The starting design is a helical minibinder of 93 residues that rests its third and fourth helices against WhiB, a transcriptional regulator from Actinomycetes. All structures and binding outcomes here are computed, not measured.

Target sequence, possibly a single domain of the protein: MDWKLDAACQGEDPERFFPVGHSGSALLQEQQAKDVCRRCPVVEQCLAWAMDTRQEFGVWGGRNEDERRSMRRRAARQTRTDTSRS

Starting binder: SLARRARRDFRIFLRLMKRTPGGAPSPEAVETMQGVYDAIDELLPDNPFVKRSRRRFTAARKSGSLSRSAMRSSQRRANHWIAMLIEPIIKAQ

In silico complex, binder last:
Amino acid sequence: MDWKLDAACQGEDPERFFPVGHSGSALLQEQQAKDVCRRCPVVEQCLAWAMDTRQEFGVWGGRNEDERRSMRRRAARQTRTDTSRS
Amino acid sequence: SLARRARRDFRIFLRLMKRTPGGAPSPEAVETMQGVYDAIDELLPDNPFVKRSRRRFTAARKSGSLSRSAMRSSQRRANHWIAMLIEPIIKAQ
Repeated sequence: MDWKLDAACQGEDPERFFPVGHSGSALLQEQQAKDVCRRCPVVEQCLAWAMDTRQEFGVWGGRNEDERRSMRRRAARQTRTDTSRS
Repeated sequence: SLARRARRDFRIFLRLMKRTPGGAPSPEAVETMQGVYDAIDELLPDNPFVKRSRRRFTAARKSGSLSRSAMRSSQRRANHWIAMLIEPIIKAQ
């Protein structure tokens, strides 16, 4: 069964998940999007999907663009470290 | 199916945007994005956010006010609807 059918964002306006600019209202919009994701029963699957498909913009799985980029860099270092030890 | 065509046409739209980097969106890209909106609206007929976004896009197209950033905004919204709402429809068929 497709986990996307259980996602909390199914009934939301997708504009909530794509804050524009660096104003206070954009930061509030980002926080509101993350609040939806915190309640999502499939938040972990959503984040993994966004990481795997390299979504560049928006809040996915409770993480913004910069957070996901940092996670990819950390994961890349971990993979290289694991490969080097074997 | 209409869902698979919407996804295919969105992929075509993405290629068209890559062909004109930094410039005004091509008429072909605008026409393709209009078709994607039309298909998504038909697939999700009770979704008020799709209807509002499609209405805004159509109005901007008529007034000649579509910028590249507006096309990218439409791209991101369509990506969300296809990935989260339409892909499950395809898998359920």

Helix 3 of the binder faces an acidic stretch of the target. Its F49 lies against target E12 and D13, while R52 and R56 form salt bridges with target D13 and E15, respectively.

Helix 4 supplies the rest of the interface. Its R76 leans on target F18 and F57, R77 pairs with target E15, and N79 hydrogen-bonds to target Q55. Binder H80 and W81 meet target P14, with H80 also reaching C9. Further along, binder A83 and M84 sit among the target's tryptophans, L85 touches target Q10, P88 nestles against target D2, K4 and L5, and K91 pairs with target D2.

Each step makes one or more swaps in the parent, meaning the best design so far.

## Step 1: H80E

Here is the call for H80E: predicted binding is down. The histidine rests against target C9 and P14, whereas the glutamate variant cannot be placed reliably on the target. A negative charge probably suits this largely nonpolar patch poorly. The starting design remains the parent.

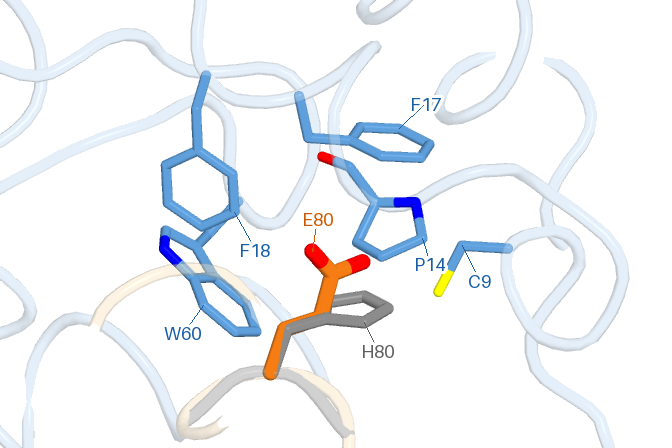
H80E is overlaid on the parent's pose near target C9, P14, F17, F18 and W60, with the old side chain gray, the new one orange and target residues blue. The close-ups each come from a single predicted structure, whose polar contacts are dashed; the text counts only contacts that most of the models share.

## Step 2: F49K/K91R

If you make F49K/K91R in this binder, modelled binding to the target goes down. No dependable binding arrangement emerges. K91R keeps the charge that pairs with target D2, while F49K removes the ring lying on target E12 and D13. That makes F49K the likelier cause, although this step cannot separate them. Both are dropped.

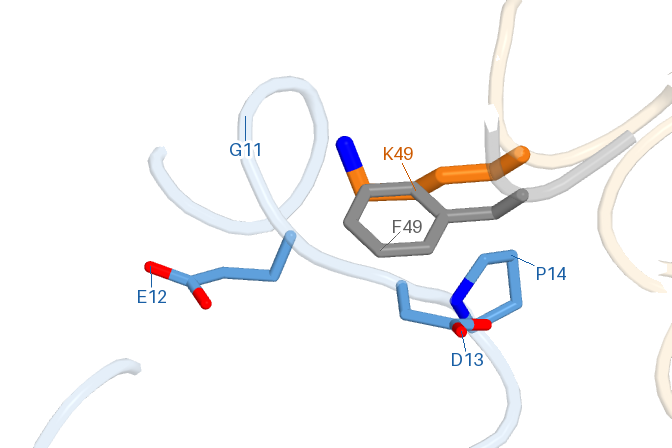
F49K is shown with target G11, E12, D13 and P14.

## Step 3: S73R/W81Y

The interaction made by the S73R/W81Y variant is predicted to gain strength over the parent. Tyrosine meets target P14 as tryptophan does, position 73 has no lasting target contact either way, and binder L85 loosens from target Q10. These contacts do not explain the gain, and neither swap can be credited alone. Both are carried forward.

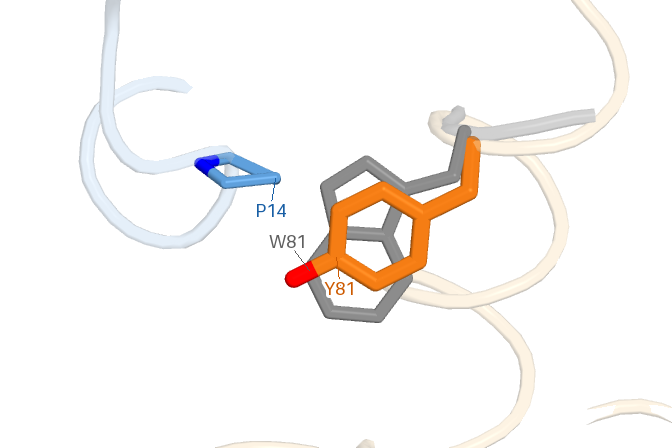
W81Y is shown beside target P14.

## Step 4: F49S

Variant F49S behaves as a severely compromised binder in the prediction. In the parent, the phenylalanine spans target E12, D13 and P14; with serine, the binder finds no convincing position. A small polar side chain probably cannot replace the broad surface of the ring. The parent keeps F49.

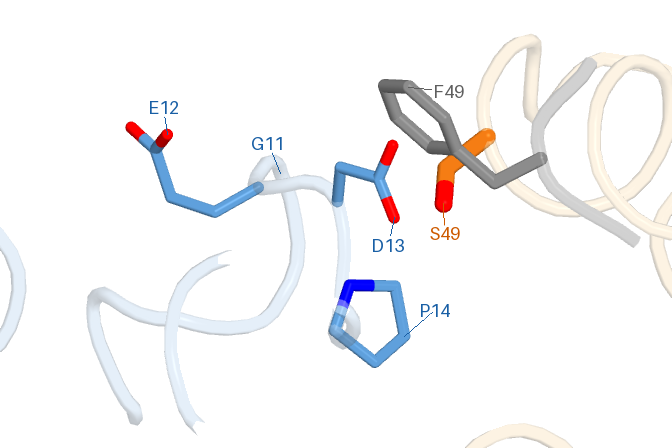
F49S is shown with target G11, E12, D13 and P14.

## Step 5: A83Y

Here's what A83Y does to this binder: it lowers predicted affinity. Tyrosine preserves the backbone hydrogen bond to target K4 and the contact with target W49, and binder E87 even gains a salt bridge to K4. The contacts leave the loss unexplained, though a large ring may be awkward where alanine fits. The swap is discarded.

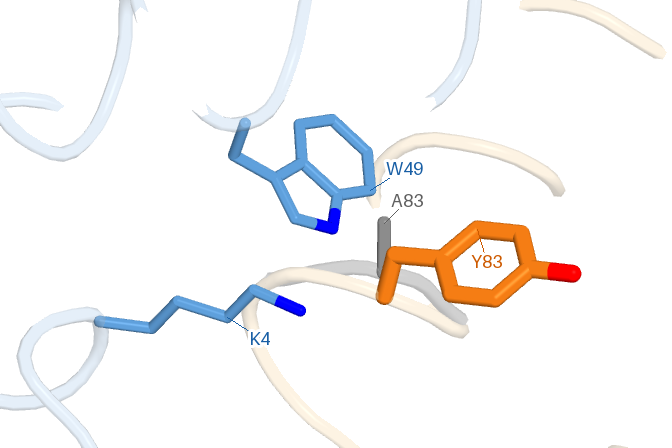
A83Y is shown with target K4 and W49.

## Step 6: R52E/I86L

The call for R52E/I86L is that computed binding is down. R52E removes the salt bridge to target D13 and brings a negative charge toward an acidic stretch. Position 86 has no regular target contact with either side chain, so charge reversal is the more plausible cause, though it is not tested alone. Neither swap is kept.

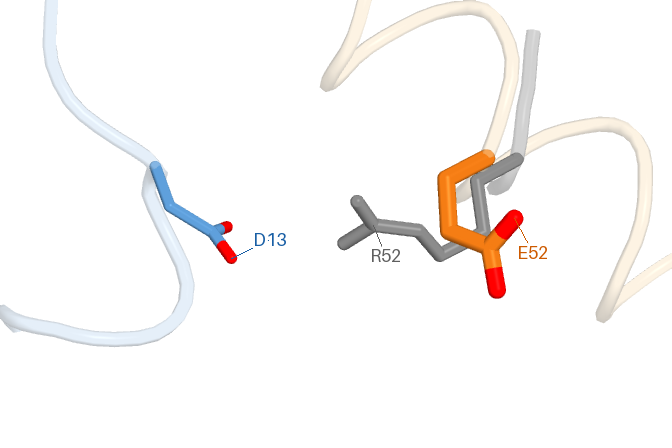
R52E is shown beside target D13.

## Step 7: H80L

If you make H80L, predicted binding goes down sharply. The parent's histidine touches target P14, and leucine extends that contact to F18 and W60. Elsewhere, binder L85 settles onto target Q10 while R77 stops lying against target E15. More contact evidently need not mean a better design. Histidine's flat shape or polar nitrogens may matter here, and H80 stays.

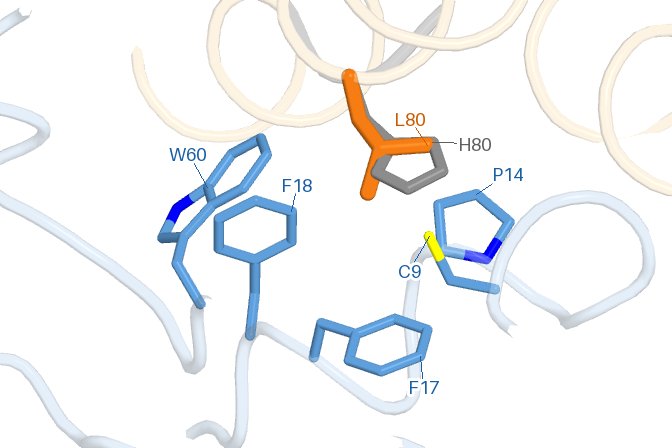
H80L is shown among target C9, P14, F17, F18 and W60.

## Step 8: E87Y

The modelled interaction of the E87Y variant loses strength against the parent. Both side chains only graze target D2 and K4. However, binder P88 and K91 lose their close fit against D2, even as H80 gains contact with target C9. The ring may disturb how this end of the helix sits. The parent is unchanged.

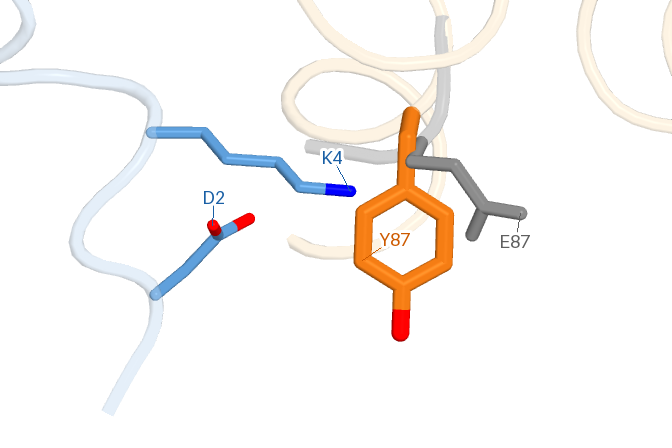
E87Y is shown with target D2 and K4.

## Step 9: H80D/P88R

Variant H80D/P88R is predicted to be a much poorer binder, and its placement on the target is uncertain. Aspartate puts an acid where histidine meets target P14, echoing step 1. Arginine replaces a compact proline fitted against target D2, K4 and L5. Either swap could be harmful, and both are dropped.

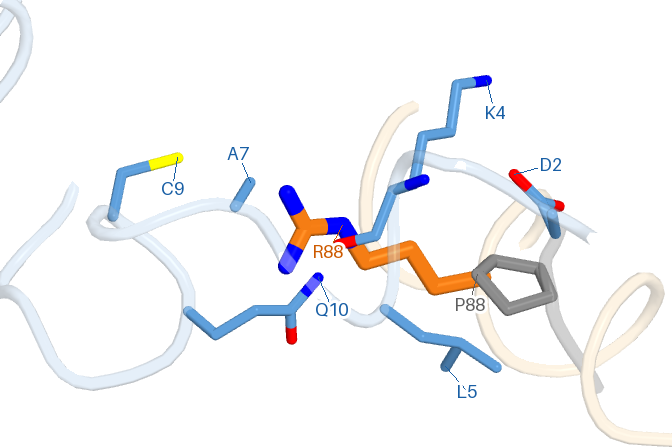
P88R is overlaid on the parent's pose near target D2, K4, L5, A7, C9 and Q10.

## Step 10: M84V

Here's what M84V does: it lowers computed affinity. Methionine reaches target K4 and W60. Valine keeps W60 and the backbone hydrogen bond to target Q10, but trades K4 for C9 and Q10, and binder L85 also closes on Q10. A short, branched side chain probably fills this site less well and is less suited to a helix. M84 stays.

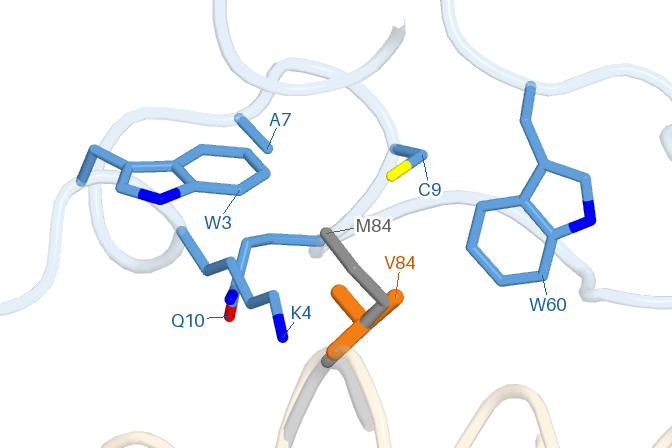
M84V is shown among target W3, K4, A7, C9, Q10 and W60.

## Step 11: Y81I

Here is the call for Y81I: predicted binding is about flat. Isoleucine takes over the contact with target P14. Binder H80 gains contact with target C9, F18 and W60, while K91 fits less closely against target D2. A sizeable aliphatic group seems able to stand in for the ring, but without a clear gain the parent keeps Y81.

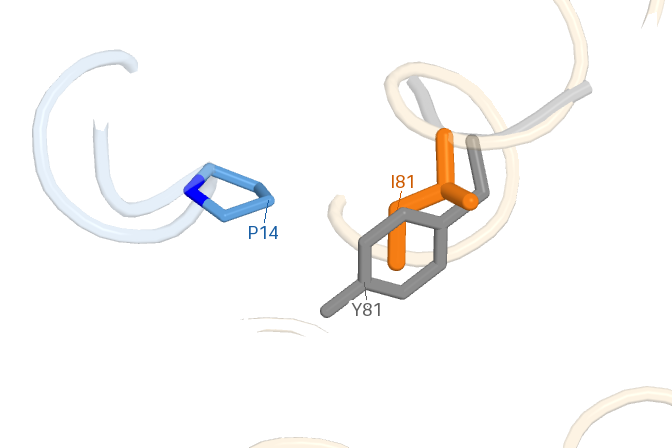
Y81I is shown beside target P14.

## Step 12: S53H

If you make S53H, expected binding goes up. Serine has no persistent contact with the target, whereas histidine hydrogen-bonds to target D13. Binder H80 also gains target F18, although F49 eases off target P14 and R77 lies less closely on target E15. The longer polar side chain probably helps by reaching an acid that serine cannot. H53 joins the parent.

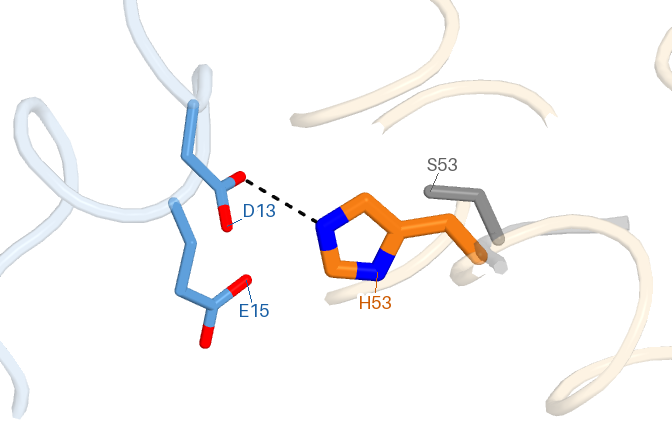
S53H is shown with target D13 and E15.

## Step 13: Y81G

The Y81G variant's predicted interaction loses a great deal of strength against the parent. Glycine removes the side chain that covers target P14, and no trustworthy complex results. Its flexibility may also destabilize helix 4, which carries most of the interface. The swap is discarded.

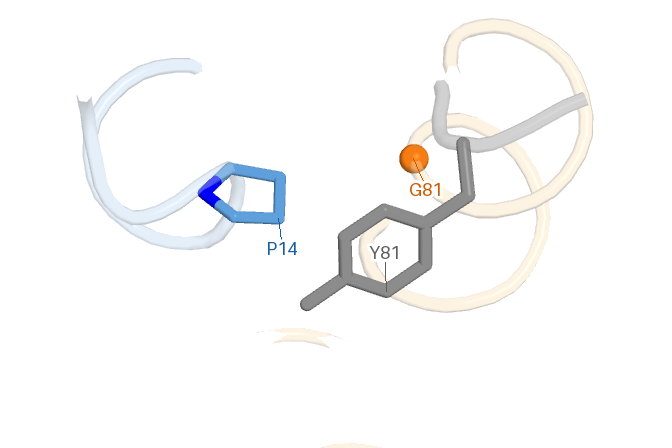
Y81G is overlaid on the parent's pose beside target P14.

## Step 14: Y81F

Variant Y81F behaves as an improved binder in the prediction. The ring still meets target P14, now without its hydroxyl. Binder F49 regains P14, H53 comes against target E15, and R56 replaces R77 as the salt-bridge partner of E15. A wholly nonpolar ring may suit the proline better and let helix 3 settle alongside. F81 is carried forward.

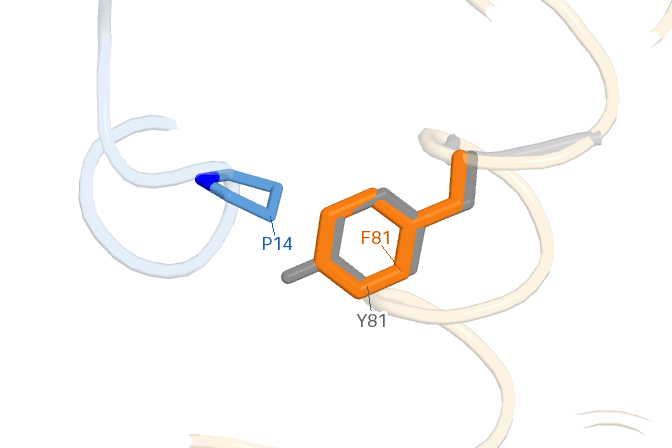
Y81F is shown beside target P14.

## Step 15: L85K

Here's what L85K does to this binder: it raises predicted affinity. Leucine only brushes target Q10, while lysine hydrogen-bonds to both its backbone and its side chain. The likely benefit is a long, flexible donor placed next to polar groups that leucine cannot satisfy. This variant becomes the parent.

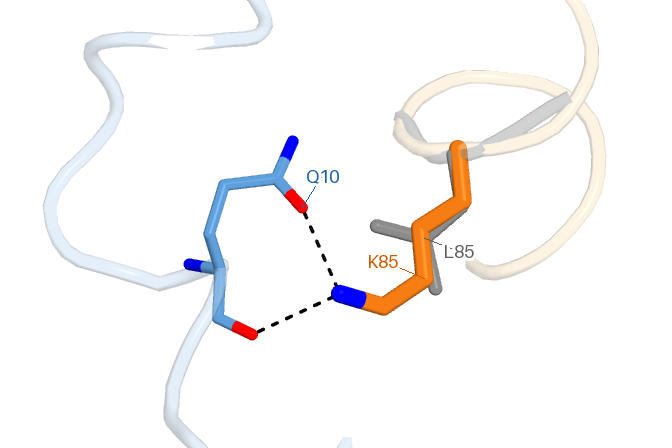
L85K is shown beside target Q10.

## Step 16: A83E/P88K

The call for A83E/P88K is that modelled binding is far down. Glutamate keeps alanine's contacts and adds a salt bridge to target K4, and binder R77 pairs with target E15 again. But K88 touches only target L5, giving up D2 and K4, and binder K91 loses its salt bridge to D2. Those losses may outweigh the new pairings, though neither swap can be blamed alone. Both are dropped.

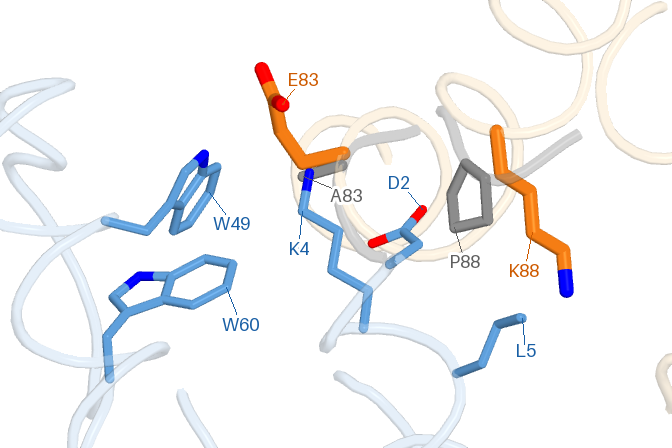
A83E/P88K is shown with target D2, K4, L5, W49 and W60.

## Step 17: P88V

If you make P88V, computed binding falls steeply. Proline fits against target D2, K4 and L5, but the valine variant has no well-defined position on the target. Since even a small nonpolar replacement fares badly, proline's ring or its effect on the backbone probably matters, which also fits steps 9 and 16. P88 stays.

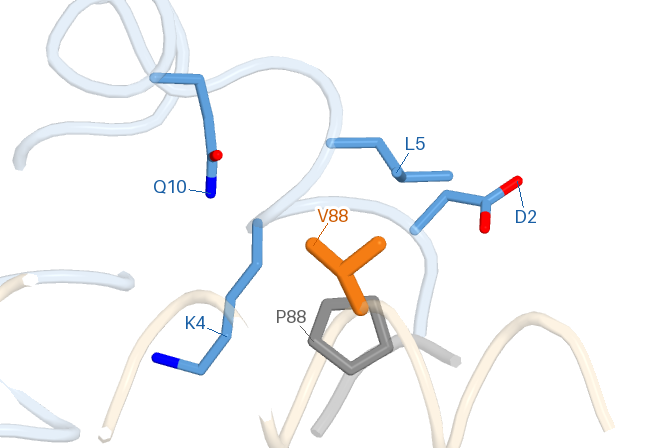
P88V is shown with target D2, K4, L5 and Q10.

## Step 18: K85T

The interaction made by the K85T variant is expected to lose strength against the parent. The hydrogen bonds to target Q10 disappear, leaving only a glancing contact. Threonine is polar but probably too short to do lysine's job, and it lacks the charge. The parent keeps K85.

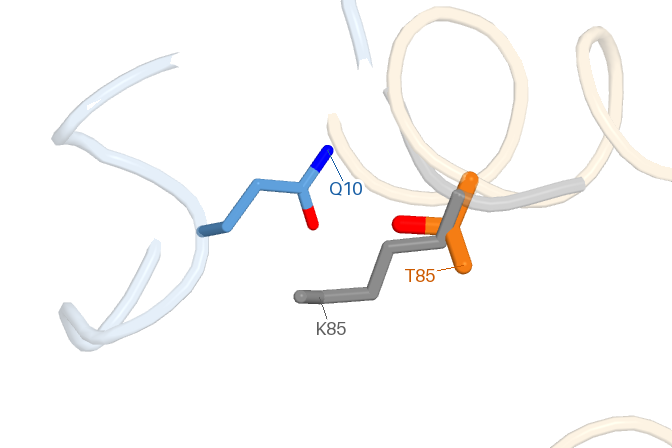
K85T is shown beside target Q10.

## Step 19: F49Y

Variant F49Y is predicted to bind about as well as the parent. Either ring lies across target E12, D13 and P14, suggesting that the aromatic surface does the work and the hydroxyl adds little. F49 is retained.

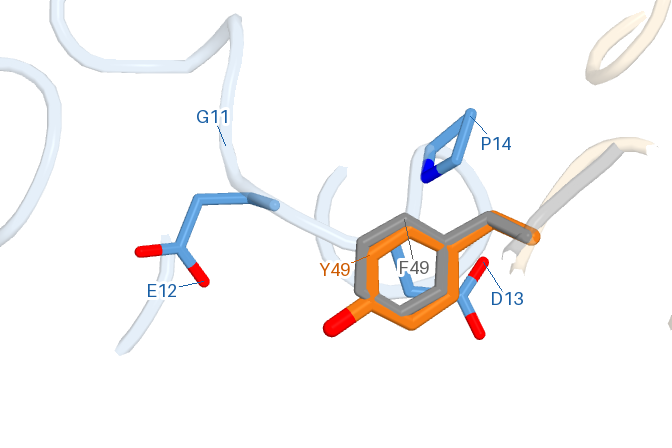
F49Y is shown with target G11, E12, D13 and P14.

## The resulting design

The best design overall is S53H/S73R/W81F/L85K. It is predicted to bind far better than the starting design, with a confidently modelled interface.

Final binder: SLARRARRDFRIFLRLMKRTPGGAPSPEAVETMQGVYDAIDELLPDNPFVKRHRRRFTAARKSGSLSRSAMRRSQRRANHFIAMKIEPIIKAQ

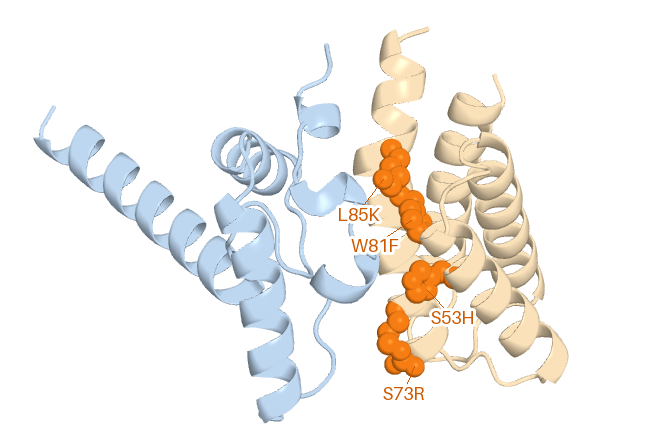
The whole final complex shows the target in pale blue and the binder in pale orange, with the S53H/S73R/W81F/L85K side chains as orange spheres.

## What this target wants

Along the target's acidic stretch from E12 to E15, the predictions favor an aromatic ring at binder position 49, either phenylalanine or tyrosine, accompanied by positive or hydrogen-bonding side chains. Binder R52 and H53 engage target D13, and R56 pairs with target E15.

On helix 4, they favor histidine at 80 and a substantial hydrophobic side chain at 81 around target P14, with phenylalanine the best of those tried. They also favor a small alanine at 83 against target W49, a long methionine at 84 against target K4 and W60, and a lysine at 85 that reaches target Q10. Proline at 88 fits the target's N-terminal residues, with E87 and K91 retained nearby. Binder R76, R77 and N79 also contact the target but are untested, and the separate contribution of R73 is unknown.

The predictions disfavor removing the ring at 49, replacing H80 or P88, putting glycine at 81 or tyrosine at 83 or 87, shortening 84 or 85, and probably reversing the charge at 52. Overall, they favor keeping the closely fitted core while adding hydrogen bonds from positions that have little contact with the target.